# Mutating a minibinder against an oxidoreductase-like domain

The starting design is a 90-residue helical minibinder that rests its second helix against the target, an oxidoreductase-like domain-containing protein from Gammaproteobacteria.

Target sequence: MSIKPDRITAMQQIIDAVKAEFPLYQQDTFTCGPDNSCVGCPKKLMDLVDTELQYWQHQLDRGIAPGFDDLNQFGKMCKNVRRALVRNNRITA

Starting design: SLLAKLAKNLGMKILYIAFEVLLWEQAGDFVERLRKKSGSKNVKITRENAREFLKEASKLFKDEETRKELEEFIEEMVDVVIMILKEYAN

Along binder helix 2, L10, I14, I17 and L22 lie against the target's helices, while E20, V21 and W24 meet the loop around target P5, and E25 pairs with target R7. Farther along the binder, F61 sits against target F68 and N72, and K62, D63 and E69 form salt bridges with target D69, K76 and K79, respectively.

All structures and effects here are computed predictions, with no experimental confirmation. Each step makes one mutation in the current lead, the best design so far. Residues belong to the binder unless marked as the target's.

## Step 1: K13E

Does K13E disrupt the binder's predicted association with the target?

Prediction: No, association is essentially unaffected. Lysine and glutamate both just graze target A17 from helix 2, which may explain why reversing the charge matters so little. A salt bridge appears between E65 and target R83, but the starting design remains the lead.

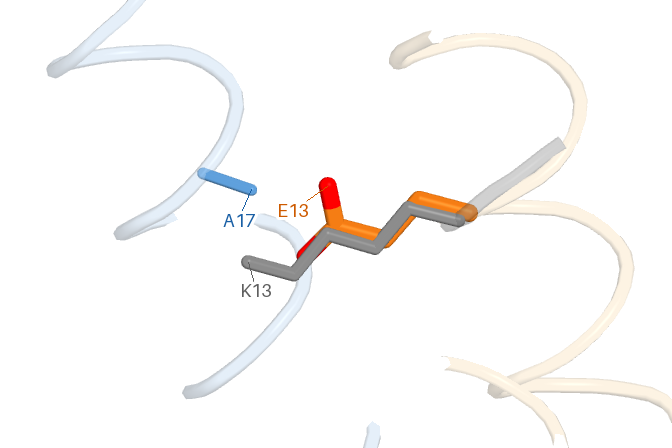
K13E beside target A17, with the old side chain in gray, the new one in orange and the target in blue. Here and below, any dashes link polar atoms that lie close in one sampled model; the description keeps to bonds found in a majority of the models.

## Step 2: I14V

Should I expect I14V to leave binding intact, or change it?

Prediction: Leave it intact. Valine is a carbon shorter but still reaches target I14 and G75 from helix 2, apparently preserving the hydrophobic fit. K13 and E65 gain salt bridges to target E21 and K79, while K62 loses its own. The mutation is not kept.

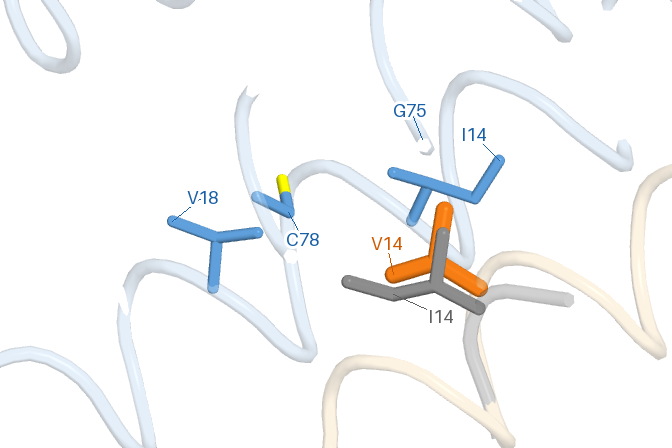
I14V with target I14, V18, G75 and C78.

## Step 3: F61Y

Would F61Y strengthen the binder's modelled grip on the target?

Prediction: Yes, it strengthens binding greatly. Tyrosine lies against target F68 and N72, as phenylalanine does in this loop. Elsewhere, I14 reaches target K79, E65 pairs with target R83, and K62 parts from target D69. A ring with a polar edge may suit this partly polar patch, although no new contact at position 61 explains the gain. F61Y joins the current lead.

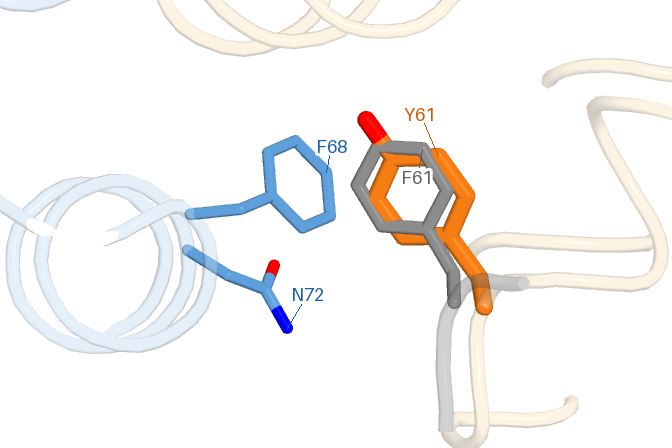
F61Y beside target F68 and N72.

## Step 4: I17S

Suppose someone swaps in I17S. Is that an upgrade for predicted binding?

Prediction: No, a large downgrade. Isoleucine in helix 2 spans target A10, Q13 and I14, whereas serine keeps only the last of these. The small, polar side chain probably covers too little of this surface, even though binder I14 picks up target C78. The lead keeps I17.

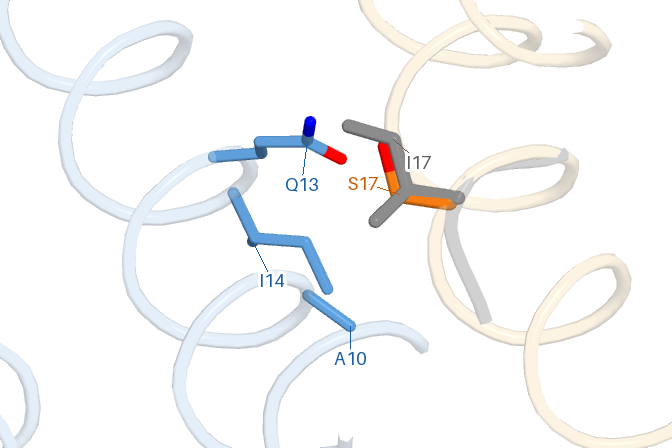
I17S facing target A10, Q13 and I14.

## Step 5: L10Q

Does L10Q disrupt the modelled association?

Prediction: Yes, severely. In the current lead, this helix 2 leucine nestles among target A17, E21, F22 and R82; glutamine retains only target E21. Contacts with target A17, K79 and P5 also drop away along the helix, though V21 gains target L71. A polar amide seems a poor match for the nonpolar surface around target F22, and L10 stays.

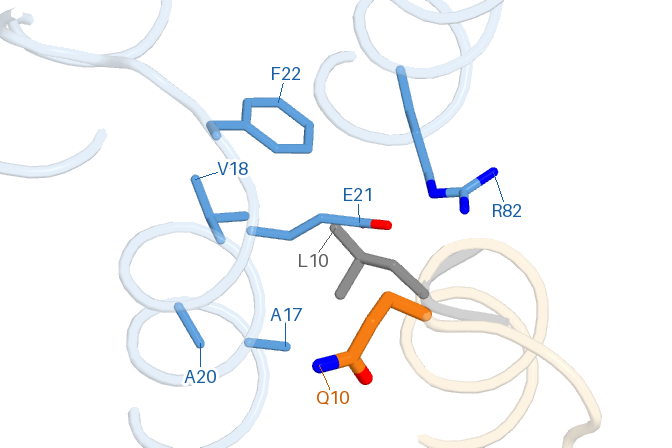
L10Q among target A17, V18, A20, E21, F22 and R82.

## Step 6: E69Y

Should I expect E69Y to preserve binding, or change it?

Prediction: Change it, for the worse. Glutamate in helix 4 forms a salt bridge with target K79, while the uncharged tyrosine finds no lasting partner. I14 also loses target K79, and E65 loses target R83. Reduced charge pairing with this basic patch is the likely cost, and the lead is unchanged.

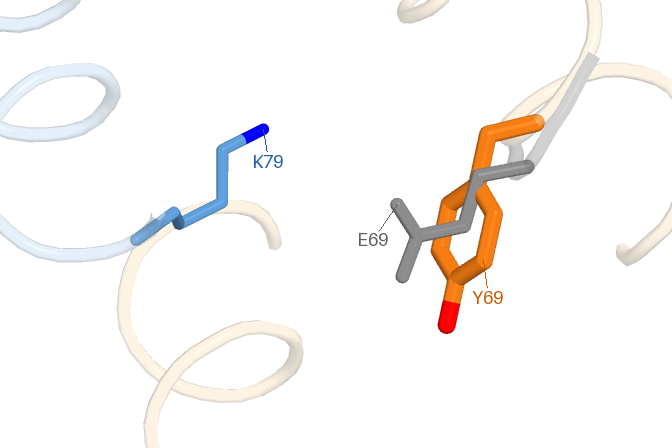
E69Y near target K79.

## Step 7: V21W

Would V21W tighten the binder's predicted grip?

Prediction: No, it weakens the grip sharply. Valine in helix 2 rests on target P5. With tryptophan, the binder cannot be placed reliably on the target, so its new contacts are unknown. The bulky ring may simply not fit, and the mutation is dropped.

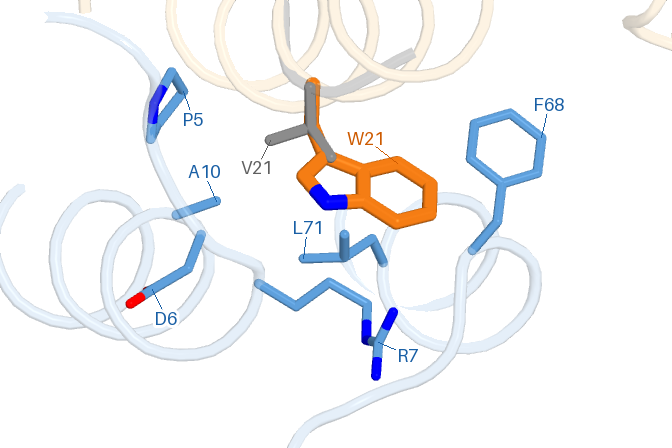
V21W with target P5, D6, R7, A10, F68 and L71.

## Step 8: E20L

Suppose E20L goes in. Is that an upgrade for computed binding?

Prediction: No, a major downgrade. Glutamate in helix 2 lies against target P5, which leucine only brushes. N9 and L10 lose target R82, K13 trades target A17 for a salt bridge with target E21, and I14 gains target C78. These scattered changes suggest that the helix settles differently. The lead retains E20.

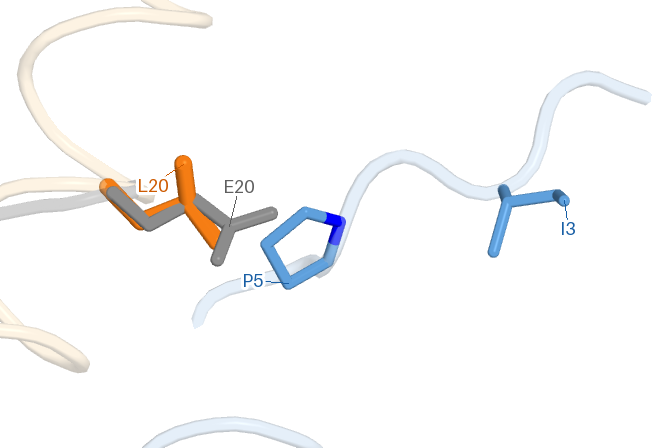
E20L beside target I3 and P5.

## Step 9: I14S

Is I14S expected to disrupt association with the target?

Prediction: Yes, association is badly disrupted. Isoleucine touches target I14, G75 and K79, but serine reaches only the glycine. Neighbouring contacts shuffle, and new salt bridges from K13 and E65 do not compensate. Since valine is tolerated, the position seems to need a hydrophobic side chain of some bulk. I14 stays.

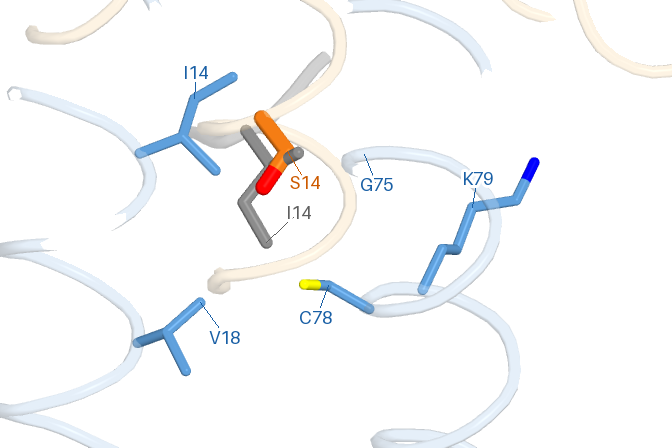
I14S among target I14, V18, G75, C78 and K79.

## Step 10: I17T

Should I expect I17T to leave binding intact, or alter it?

Prediction: Leave it about intact. Threonine gives up target Q13 but holds target A10 and I14. It carries a hydroxyl just as serine does, so its extra methyl group plausibly supplies the packing that serine lacks. The current lead keeps isoleucine.

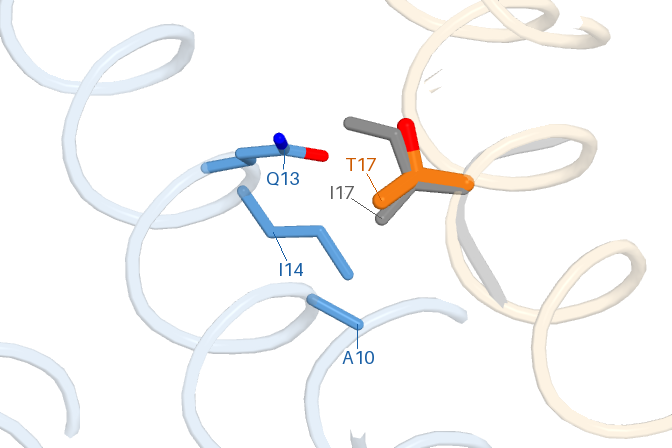
I17T facing target A10, Q13 and I14.

## Step 11: Y61W

Would Y61W strengthen the binder's computed hold on the target?

Prediction: No, it weakens the hold greatly. Tryptophan keeps target N72 and adds a hydrogen bond to it, but loses tyrosine's contact with target F68. K13 and I14 lose target A17 and K79, while K62 regains its salt bridge. The larger ring may sacrifice aromatic packing that the new polar contacts cannot replace. Y61 remains.

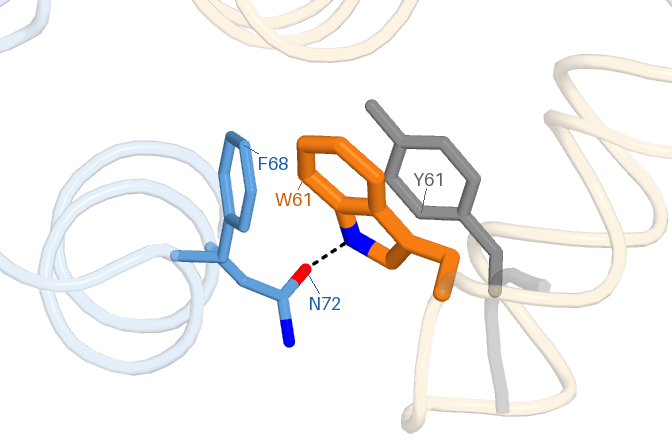
Y61W beside target F68 and N72.

## Step 12: A57S

Suppose someone introduces A57S. Is that an upgrade for modelled binding?

Prediction: No, more of a wash. Neither alanine nor serine makes a persistent contact with the target from this spot in helix 3, so the interface presumably has little to respond to. The mutation is not carried forward.

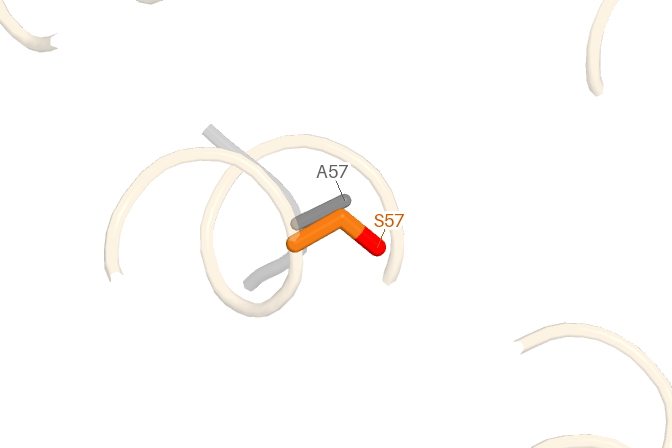
A57S, with no target residue near enough to be drawn.

## Step 13: E20I

Does E20I disrupt the predicted association?

Prediction: Yes, by a wide margin. Isoleucine keeps the contact with target P5, yet N9 and L10 again lose target R82, and K13 again moves from target A17 to target E21. Both hydrophobic replacements fare poorly, suggesting that glutamate's charge or polarity matters, though its own contacts do not show why. E20 stays.

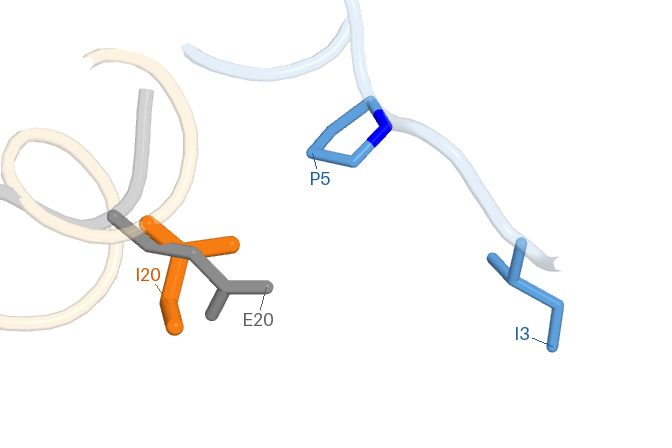
E20I beside target I3 and P5.

## Step 14: A18I

Should I expect A18I to leave binding as it is, or change it?

Prediction: Change it, for the better. Alanine in helix 2 scarcely reaches target F68, whereas isoleucine fits against target I14, F68, L71 and N72. The longer side chain appears to fill a largely hydrophobic hollow without disturbing other contacts. A18I joins F61Y in the current lead.

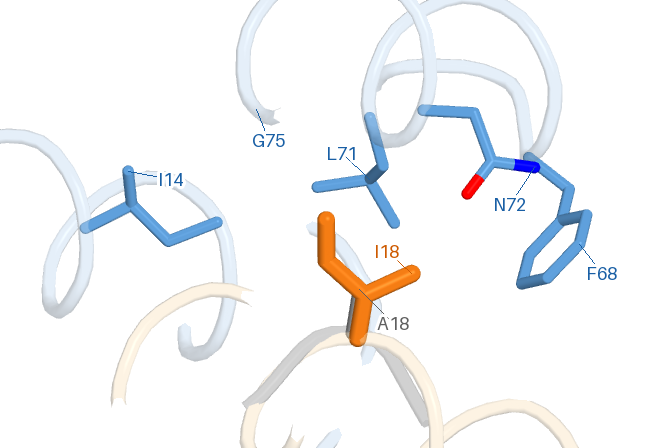
A18I among target I14, F68, L71, N72 and G75.

## Step 15: V21K

Would V21K strengthen the modelled grip?

Prediction: No, the grip is much weaker. Lysine keeps valine's contact with target P5 and extends to target D6 and R7, bringing its positive charge close to the arginine's. Repulsion is a likely penalty. K13, I14 and E20 also lose contacts, although E87 gains target I3. The lead keeps V21.

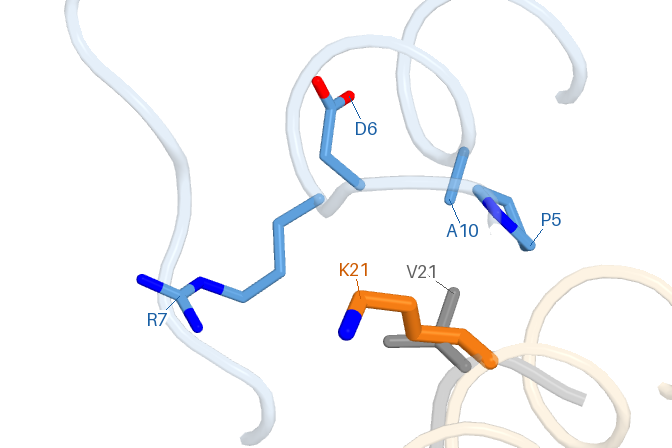
V21K near target P5, D6, R7 and A10.

## Step 16: I17L

Suppose I17L is swapped in. Is that an upgrade for predicted binding?

Prediction: No, it comes out about even. Leucine lets go of target A10 but maintains target Q13 and I14. As with threonine, covering most of isoleucine's footprint appears to be enough. The current lead is unchanged.

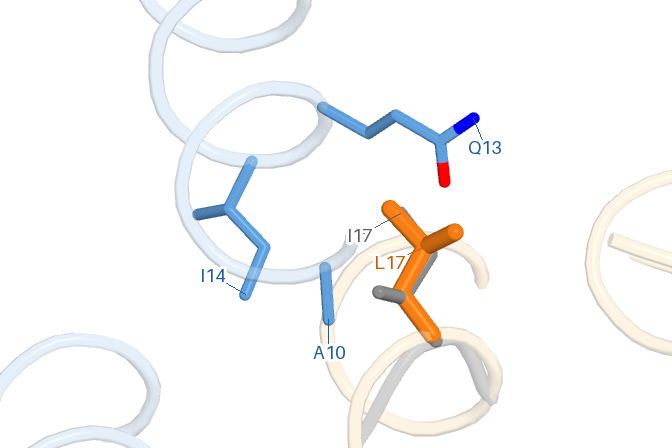
I17L facing target A10, Q13 and I14.

## Step 17: V21I

Does V21I disrupt the computed association?

Prediction: No, association is much the same. Isoleucine touches target D6, R7 and A10 as well as valine's partner, target P5. A modest, uncharged extension seems to fit here, though the added contacts bring no clear benefit. Valine stays in the lead.

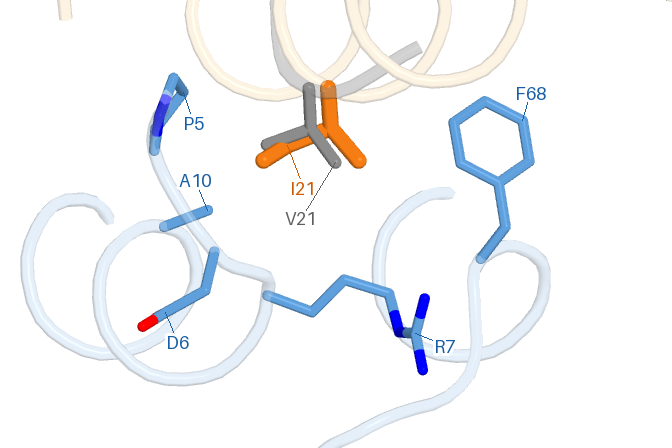
V21I with target P5, D6, R7, A10 and F68.

## Step 18: I18F

Should I expect I18F to leave binding intact, or change it?

Prediction: Leave it roughly intact. Phenylalanine keeps target F68 and L71 and exchanges target I14 and N72 for target R7. Other helix 2 residues both gain and lose contacts, so the interface appears to accommodate the ring through offsetting adjustments. The lead retains I18.

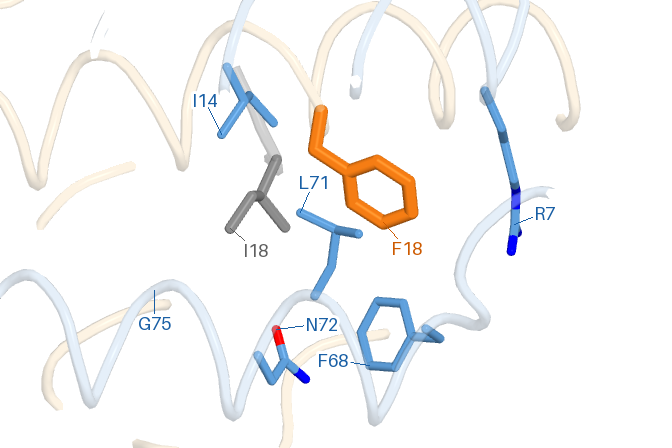
I18F among target R7, I14, F68, L71, N72 and G75.

## Step 19: Y61H

Would Y61H strengthen the binder's predicted grip?

Prediction: No, binding stays roughly where it is. Histidine holds target F68 but not target N72; elsewhere, E87 gains target I3 and V21 loses target P5. Like tyrosine, it offers a single ring with a polar group, which may be what this site prefers. The lead keeps Y61.

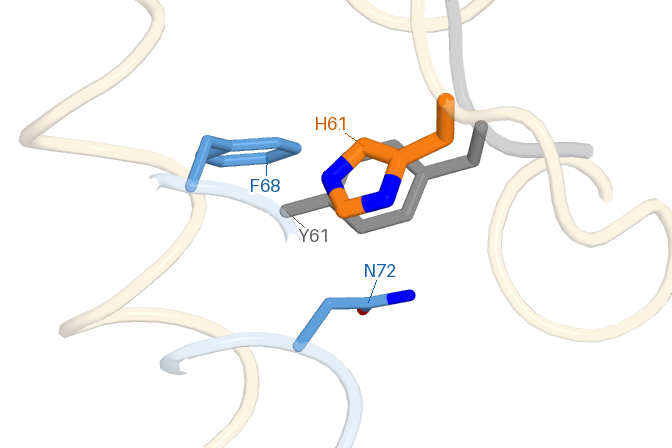
Y61H beside target F68 and N72.

## The resulting design: A18I and F61Y

The best design overall carries A18I and F61Y. It is predicted to bind far better than the starting design, and its interface is modelled with confidence.

Final sequence: SLLAKLAKNLGMKILYIIFEVLLWEQAGDFVERLRKKSGSKNVKITRENAREFLKEASKLYKDEETRKELEEFIEEMVDVVIMILKEYAN

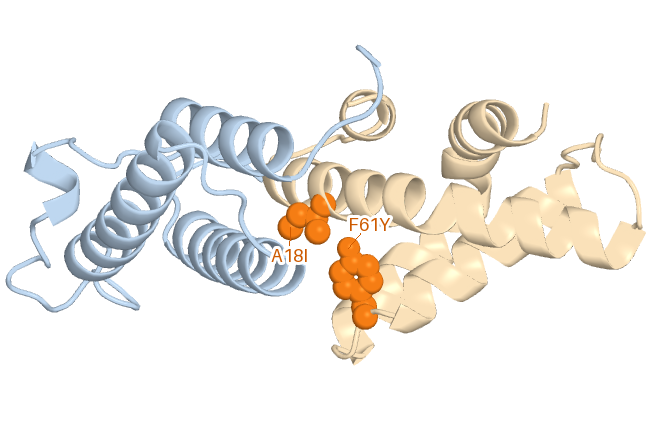
The whole final complex, with the target in pale blue, the binder in pale orange and the side chains of I18 and Y61 as orange spheres.

## What this target wants from a binder

The predictions favor a hydrophobic face on helix 2, set against the surface formed by target I14, F22, F68 and L71. That means leucine at binder position 10, isoleucine or valine at 14, and isoleucine or phenylalanine at 18. Position 17 accepts isoleucine, leucine or threonine. Beside target P5, they favor glutamate at 20 and a compact, uncharged valine or isoleucine at 21. L22, W24 and E25 also contact the target, but no mutation tests their importance.

Beyond that helix, the predictions favor tyrosine or histidine at 61, lying against target F68, and glutamate at 69 to pair with target K79.

They argue against serine at 14 or 17, glutamine at 10, leucine or isoleucine at 20, tryptophan at 21 or 61, tyrosine at 69, and a positive charge at 21 next to target R7.